The target is the ribonuclease P protein component from unclassified Nitrospirota, and the binder is a 65-residue minibinder.

Target sequence: MKDIWIRSTWEYKKIYREGIKETGKRVIIYADQHEGEQSRFGIAVTRRIGKAVVRNRIKRVLREIIRKNLNHFQGGFNTAVVARVKIISSSFQEIENELLDLLKKSLGPKDP

Starting design: MSELERKLADMTTLRMMAYAHSLGVSARENKELYHEAVAAEEAGDGETTEESFRRRLLAFEEARQ

Predicted complex (target, then binder):
């Protein structure tokens, strides 16, 4: 099992600085192209979202959606997914639909 | 219009970057073009960043022929 998860603060800072931002109601994505083929993902849920139990649930949901759909996205990007407050009151399906719409629009198949 | 121009016409910036990379444009080159596009929009030249990036990518590829 490959580790696709971005963990270090430095990597997140680079993505925020150099990446291209796409904003949804429930999440923001930042995607930063690199020269390699592997795509990696990071998830950021700030303390404004809620208590640790709530934040951990949201992280788990976002990881599940990304893992389930990893083969549908182009390689070569490090992408940070940042939760927005509206995500708290959103169903799994609403979160999944929005995240996939943003990712397909940005990182979808290269040959339309 | 050129084949490249047709391919890029309805792509977002990130999709254009991915496609250009498959044609041999490096990630560094893509990001340089993007930064120029951002600066141009911030300077008020009338194009969105996405429109400016598309135009700059087309010019970059033509210069490489």
């Amino acid at each position: 099992m490959k580790d696709i998860w971005i963990r270090s603060t430095w990597e997140y800072k680079k993505i925020y600085r150099e990446g291209i931002k796409e904003t949804g109601k429930r999440v923001i994505i930042y995607a930063d192209q690199h020269e390699g083929e592997q795509s990696r993902f990071g998830i950021a849920v700030t303390r404004r979202i809620g208590k640790a139990v709530v934040r951990n649930r949201i992280k788990r949901v976002l990881r599940e959606i990304i893992r389930k759909n990893l083969n549908h996205f182009q390689g070569g990007f490090n992408t940070a997914v940042v939760a927005r407050v509206k995500i708290i009151s959103s169903s799994f399906q609403e979160i999944e639909n929005e995240l996939l719409d943003l990712l397909k629009k940005s990182l979808g198949p290269k040959d339309p | 219009m050129s084949e490249l121009e047709r391919k890029l016409a309805d792509m977002t910036t990130l999709r254009m970057m991915a496609y250009a990379h498959s044609l041999g444009v490096s990630a560094r080159e893509n990001k340089e073009l993007y930064h120029e596009a951002v600066a141009a929009e911030e300077a008020g030249d009338g194009e969105t960043t996405e429109e400016s990036f598309r135009r700059r990518l087309l010019a970059f590829e033509e210069a490489r022929q």

Everything reported below, structures and effects alike, is a plausible prediction from a structural model and has not been tested by measurement.

## Round 1: A27Q/K31Y

Should A27Q/K31Y be adopted, the target would, by prediction, be held far more weakly. The working design stayed as it was. Both positions lie on the binder's helix 3. A27 sat against the target's Q33, H34 and E35, with its backbone hydrogen-bonded to E35. K31 formed salt bridges with the target's E18 and D32, and its side chain hydrogen-bonded to the backbone of Q33. The variant gave no clear pose, so its new contacts are unknown. Tyrosine's lack of positive charge beside two acids probably contributed, but the two edits were not separated.

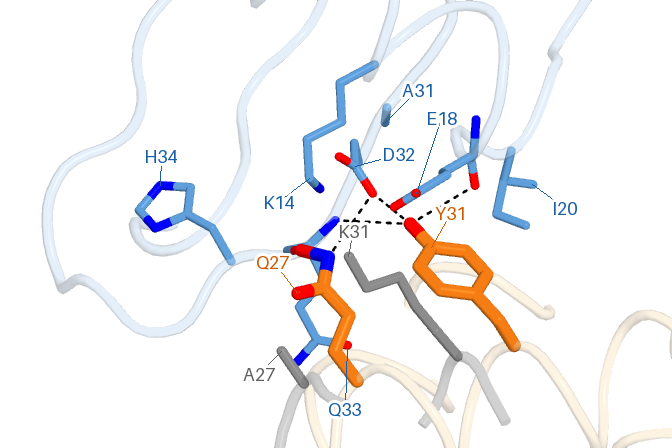
Close-up of A27Q and K31Y near target residues E18, D32 and Q33, with the old side chains in gray, the new ones in orange and the target's residues in blue. Here and below, any dashes link polar atoms that lie close in one sampled model; the discussion ignores those that don't recur across predictions.

## Round 2: R15Y/Y19R

Under R15Y/Y19R, predicted binding to the target was far worse, and neither edit was kept. On helix 2, R15 lay against the target's K105, shared a backbone-to-backbone hydrogen bond with S106, and reached the backbone of P109 with its side chain. Y19 had no lasting contact with the target. The model could not place the variant reliably. Losing arginine's long, polar side chain may have mattered, though the pairing leaves Y19R's share open.

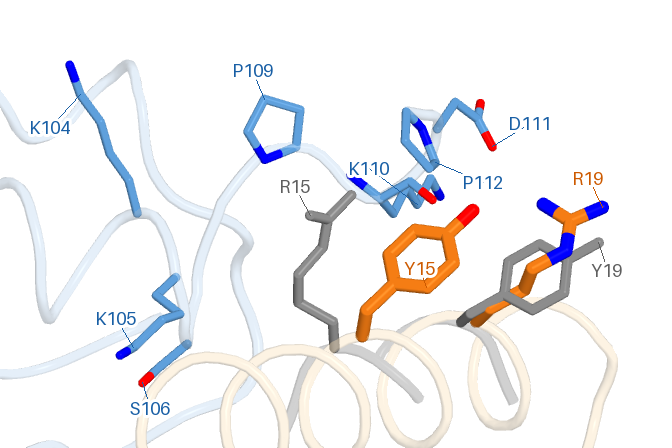
Close-up of R15Y and Y19R, laid onto the earlier design's pose, near target residues K105, S106 and P109.

## Round 3: A18G

Scoring A18G suggested better predicted binding to the target, so the edit joined the working design. A18, on helix 2, had packed against the target's Q74 and F77. Glycine, with no side chain, made only faint contact with Q33, Q74 and F77. Elsewhere, the binder's K7 gained a salt bridge with the target's D111, while H21 lost its hydrogen bond to E35. Relief of crowding is a possible reason, but the contacts do not settle it.

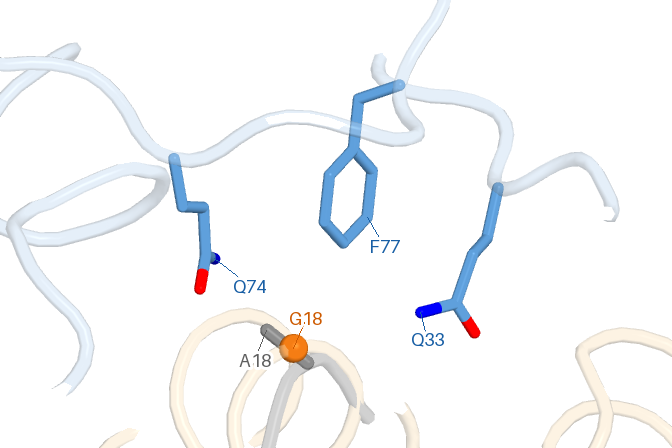
Close-up of A18G near target residues Q33, Q74 and F77.

## Round 4: H21R/A27S/N30T

Note on H21R/A27S/N30T: predicted binding went down sharply, and the working design was unchanged. Before the edits, H21 on helix 2 packed against the target's Q33. On helix 3, A27 touched Q33, H34 and E35 and made its backbone hydrogen bond to E35, while N30 hydrogen-bonded to Q33. No dependable pose emerged for the triple variant. Three neighboring contacts were disturbed at once, so the loss cannot be assigned to any one of them.

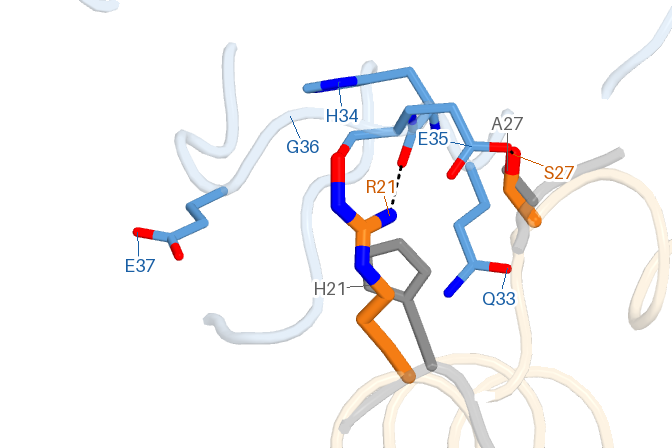
Close-up of H21R and A27S near target residues Q33, H34 and E35.

## Round 5: R15L/S26T

R15L/S26T predicted binding outlook: likely negative, and the edits were dropped. R15 had by now settled against the target's G108, keeping its backbone bond with S106 and its side-chain bond to the backbone of P109. L15 packed on K105 instead, and its backbone bonded with that of K105. Leucine cannot form side-chain hydrogen bonds, which probably explains the lost link to P109. S26, in a loop, grazed E35 both before and after becoming threonine. H21 regained its bond to E35, but K7 lost its salt bridge with D111.

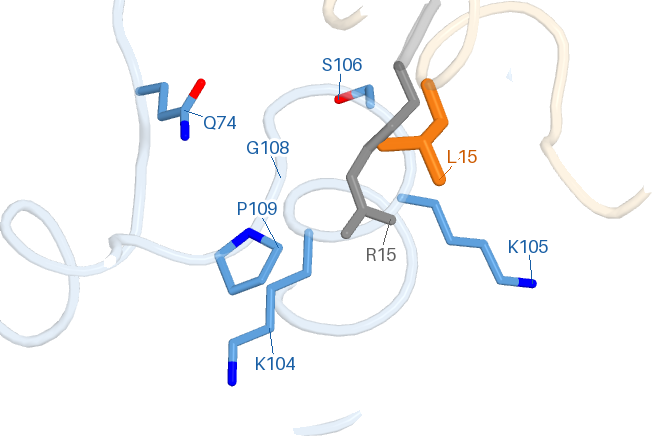
Close-up of R15L near target residues K105, S106, G108 and P109.

## Round 6: K31A

Should K31A be adopted, the target would be held far more weakly, according to the prediction. Lysine stayed. This single edit isolated the helix 3 position already seen in round 1. K31 had bridged the target's E18 and D32 and hydrogen-bonded to the backbone of Q33, despite the like charge of K14 nearby. A31 kept no steady contact with the target. The likely reason is simple: alanine is short and uncharged, so it cannot pair with the two acids. Contacts from K7 to D111 and from R15 to P109 also disappeared.

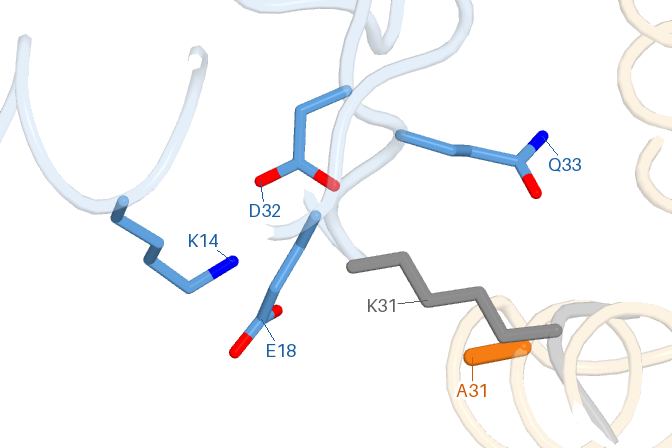
Close-up of K31A near target residues K14, E18, D32 and Q33.

## Round 7: L14A/M17R/H21R

Under L14A/M17R/H21R, predicted binding was far worse, and nothing was carried forward. All three residues lie on helix 2. L14 packed against the target's I20, A31, F77 and S106. M17 lay on I20 and Q33, with a backbone hydrogen bond to Q33, and H21 rested on Q33. The variant had no trustworthy pose. Trimming one greasy side chain and replacing another with a charged one probably hurt the contact with I20, but the separate effects remain unknown.

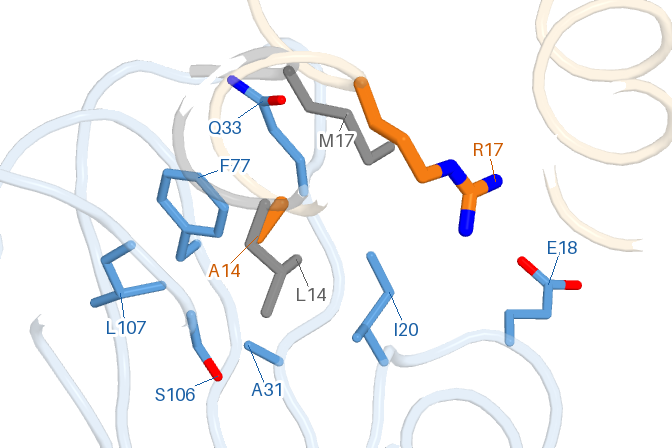
Close-up of L14A and M17R near target residues I20, A31, Q33, F77 and S106.

## Round 8: L14F/R15E

Scoring L14F/R15E suggested better predicted binding, and both edits entered the working design. The binder shifted in its pose. F14 packed on the target's I20, A31, F73, F77 and L103, while E15 lay against K104. In the nearby loop, T12 now packed on L103 and K104, and its side chain bonded to the backbone of L103 rather than K105. R15's earlier contacts and K7's salt bridge were gone. A larger aromatic group among greasy residues, and a negative charge near lysines, are both plausible causes.

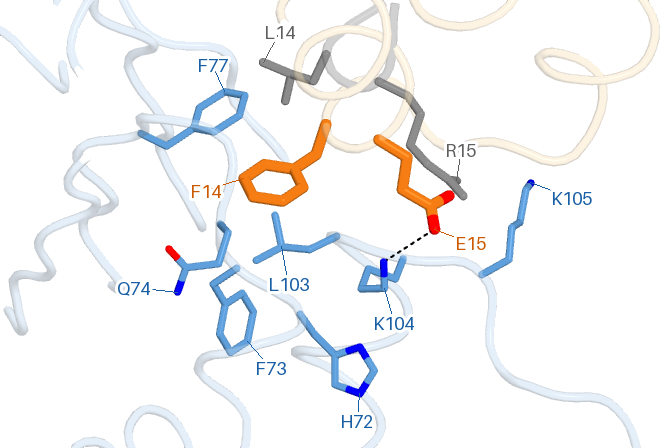
Close-up of L14F and R15E near target residues F73, F77, L103, K104 and K105.

## Round 9: F14L

Note on F14L: predicted binding went down by a large margin, so phenylalanine was retained. With E15 still in place, this reversal tested position 14 alone. L14 kept its packing on the target's I20, A31, F77 and L103 but lost F73. T12 also gave up its hydrogen bond to the backbone of L103 and its packing on L103 and K105. Leucine's smaller, non-aromatic side chain probably filled this greasy patch less well.

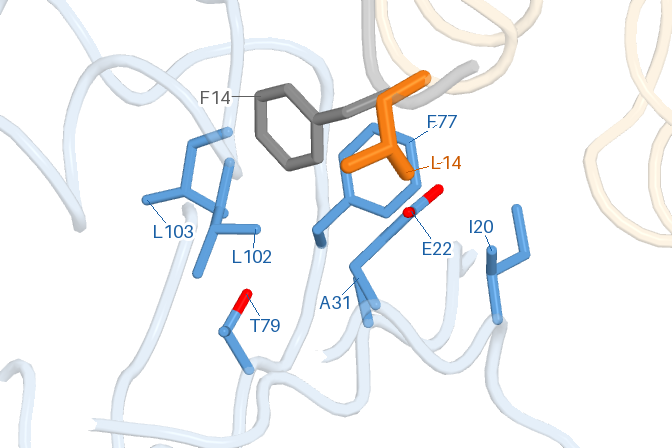
Close-up of F14L near target residues I20, A31, F77 and L103.

## Round 10: F14I

F14I predicted binding outlook: likely negative, with a large loss. The working design kept F14. I14 still packed on the target's I20, A31, F77 and L103, and added E22, but it no longer met F73. T12 lost its packing on L103. On helix 3, the binder's Y34 and H35 lost side-chain hydrogen bonds to the backbones of the target's K21 and E18. As with leucine, the smaller side chain is the likely problem.

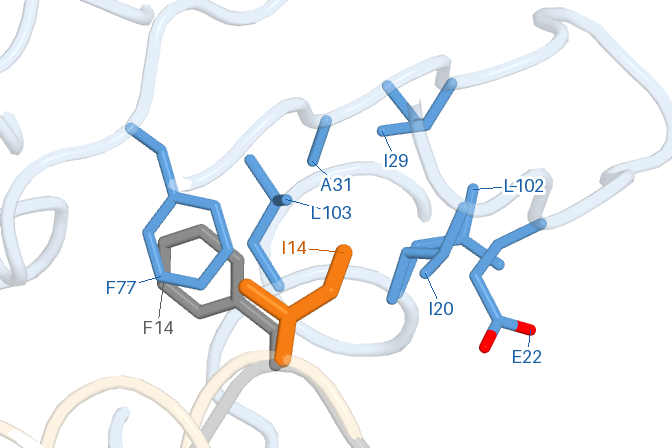
Close-up of F14I near target residues I20, E22, A31, F77 and L103.

## Round 11: M11Q/T12W

Should M11Q/T12W be adopted, the target would be held much more weakly, the model predicted. Neither edit was kept. Both residues sit in the loop before helix 2. M11 made only slight contact with the target's K105, whereas T12 packed on L103, K104 and K105 and hydrogen-bonded to the backbone of L103. The variant's position could not be resolved with confidence. Tryptophan is far bulkier than threonine and may not have fitted, although M11Q changed at the same time.

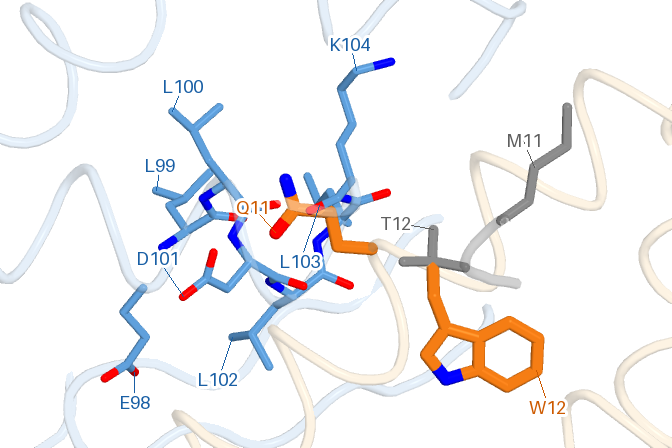
Close-up of M11Q and T12W, laid onto the earlier design's pose, near target residues L103 and K104.

## Round 12: M11T/F14E

Under M11T/F14E, predicted binding was far worse, and the working design did not change. M11 had only brushed K105. F14 was packed among the target's I20, A31, F73, F77 and L103. No firm pose was found for the variant. Glutamate's negative charge is a poor match for those mostly greasy neighbors, which is the likelier source of the loss, though M11T was never tested apart from it.

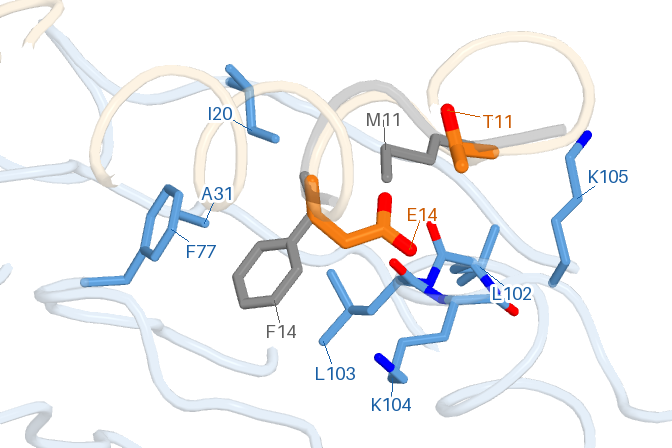
Close-up of M11T and F14E, laid onto the earlier design's pose, near target residues I20, A31, F77 and L103.

## Round 13: A9L/H21K/T48S

Scoring A9L/H21K/T48S suggested better predicted binding, and all three edits were carried forward. On helix 1, L9 gained a backbone hydrogen bond to the target's K105, where A9 had no steady contact. On helix 2, H21 had packed on Q33 and E35 and bonded to E35. K21 kept that packing, and its side chain bonded to the backbones of H34, E35 and G36. T48, in a loop, touched nothing steadily before or after. M11's backbone and E15's side chain also gained bonds to K105. Lysine's long, polar side chain may have helped, but the edits' shares are unresolved.

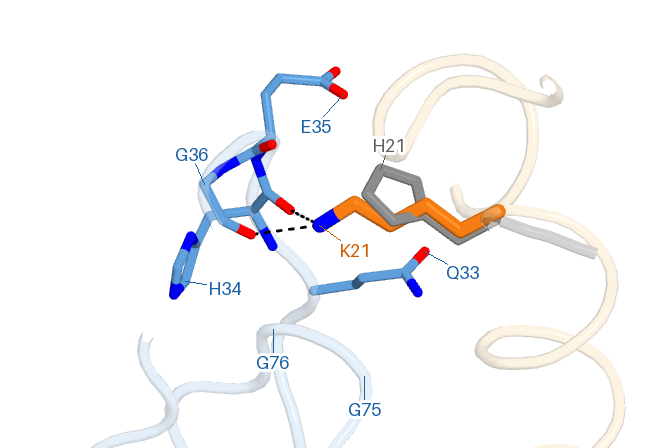
Close-up of H21K near target residues Q33, H34, E35 and G36.

## Round 14: F14W

Note on F14W: predicted binding went down steeply, and F14 stayed. W14 packed on the target's I20, A31 and L103 and gained a backbone hydrogen bond to Q74, but lost contact with F73 and F77. M11 lost its bond to K105, and T12 lost both its bond to and its packing on L103. Tryptophan is aromatic too, so its greater size is the likelier difficulty.

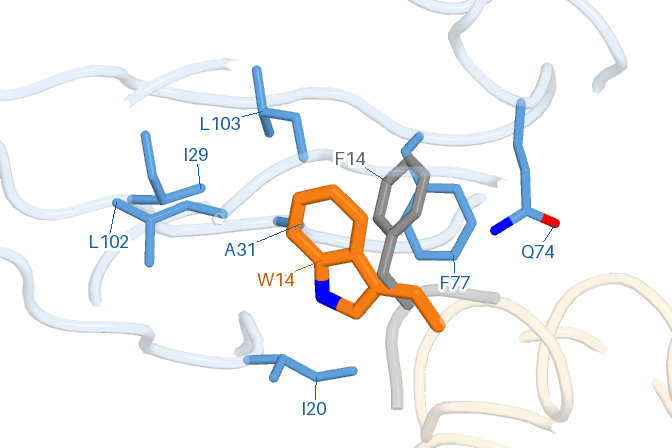
Close-up of F14W near target residues I20, A31, Q74, F77 and L103.

## Round 15: E15R/N30R

E15R/N30R predicted binding outlook: likely negative, again by a wide margin. The working design held. E15 had packed on the target's K104, with its side chain bonded to the backbone of K105. N30, on helix 3, hydrogen-bonded to Q33. The variant yielded no reliable pose. Arginine at position 15 would put like charge near K104 and K105, a possible cause, but N30R could equally have contributed.

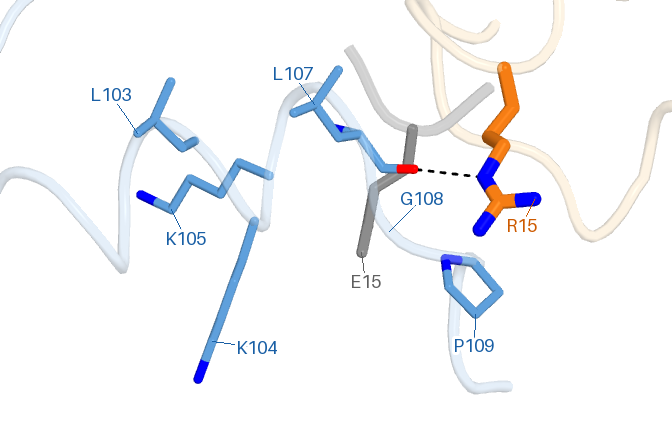
Close-up of E15R near target residues K104 and K105.

## Round 16: D10G/A27S

Should D10G/A27S be adopted, the target would again be held far more weakly, by prediction. Both edits were set aside. S27 kept most of A27's contacts, including the backbone bond to E35, and even added a side-chain bond to E35, though it no longer packed there. D10, on helix 1, had only skimmed K105, and G10 had no steady contact. F14 gained packing on Q74, but M11 lost its bond to K105 and T12 lost its hold on L103. The local contacts do not explain so large a drop.

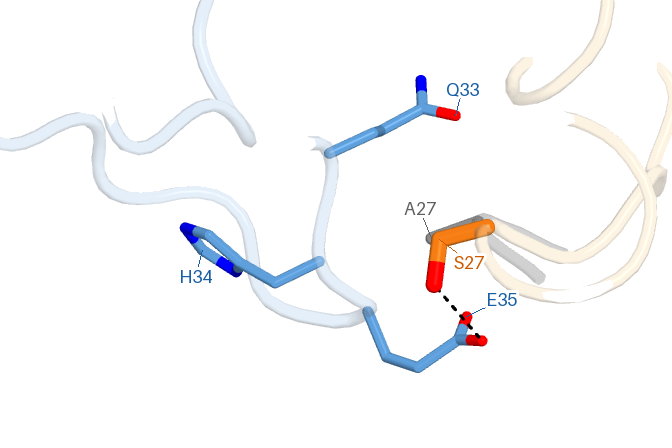
Close-up of A27S near target residues Q33, H34 and E35.

## The design that came out ahead

The best design overall was the one reached in round 13, carrying A9L/L14F/R15E/A18G/H21K/T48S. Its predicted binding was far better than the starting design's.

Final design: MSELERKLLDMTTFEMMGYAKSLGVSARENKELYHEAVAAEEAGDGESTEESFRRRLLAFEEARQ

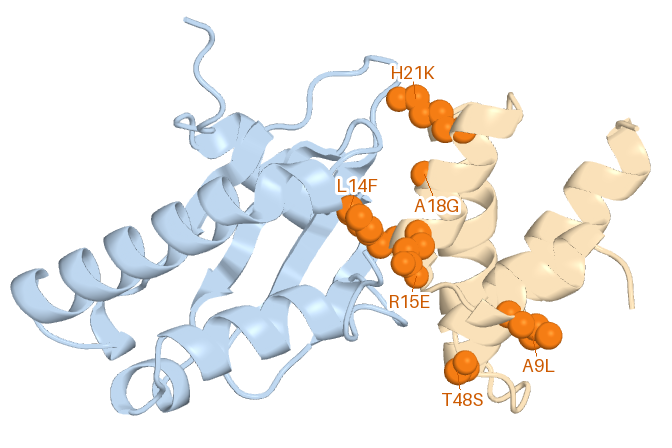
The whole final complex, with the target in pale blue, the binder in pale orange and the side chains that differ from the start shown as orange spheres.

## What this target wants from a binder

The predictions favor a phenylalanine at position 14, set among the target's I20, A31, F73, F77 and L103. Leucine, isoleucine and tryptophan each lost heavily there when tested alone, so both size and shape appear to matter. Alanine and glutamate also failed, though alongside other edits.

Position 31 calls for a long, positively charged side chain facing the target's E18 and D32. Removing it alone was costly.

Near K104 and K105, the predictions favor glutamate at position 15, with less certainty because it arrived together with F14. The small, polar T12 is worth keeping beside L103, since several losing variants also lost its contacts there.

Along Q33 to G36, lysine at position 21 looks useful, but it was never tested alone. Arginine there appeared only in losing combinations, so positive charge by itself is no guarantee. Alanine at 27 and asparagine at 30 are the safer choices, again judged only from combined edits. Glycine at position 18 was favored on its own, a reminder that more contact is not always better.

What to avoid, then, is a smaller or bulkier replacement for F14, the loss of K31's charge, and several simultaneous changes along helices 2 and 3.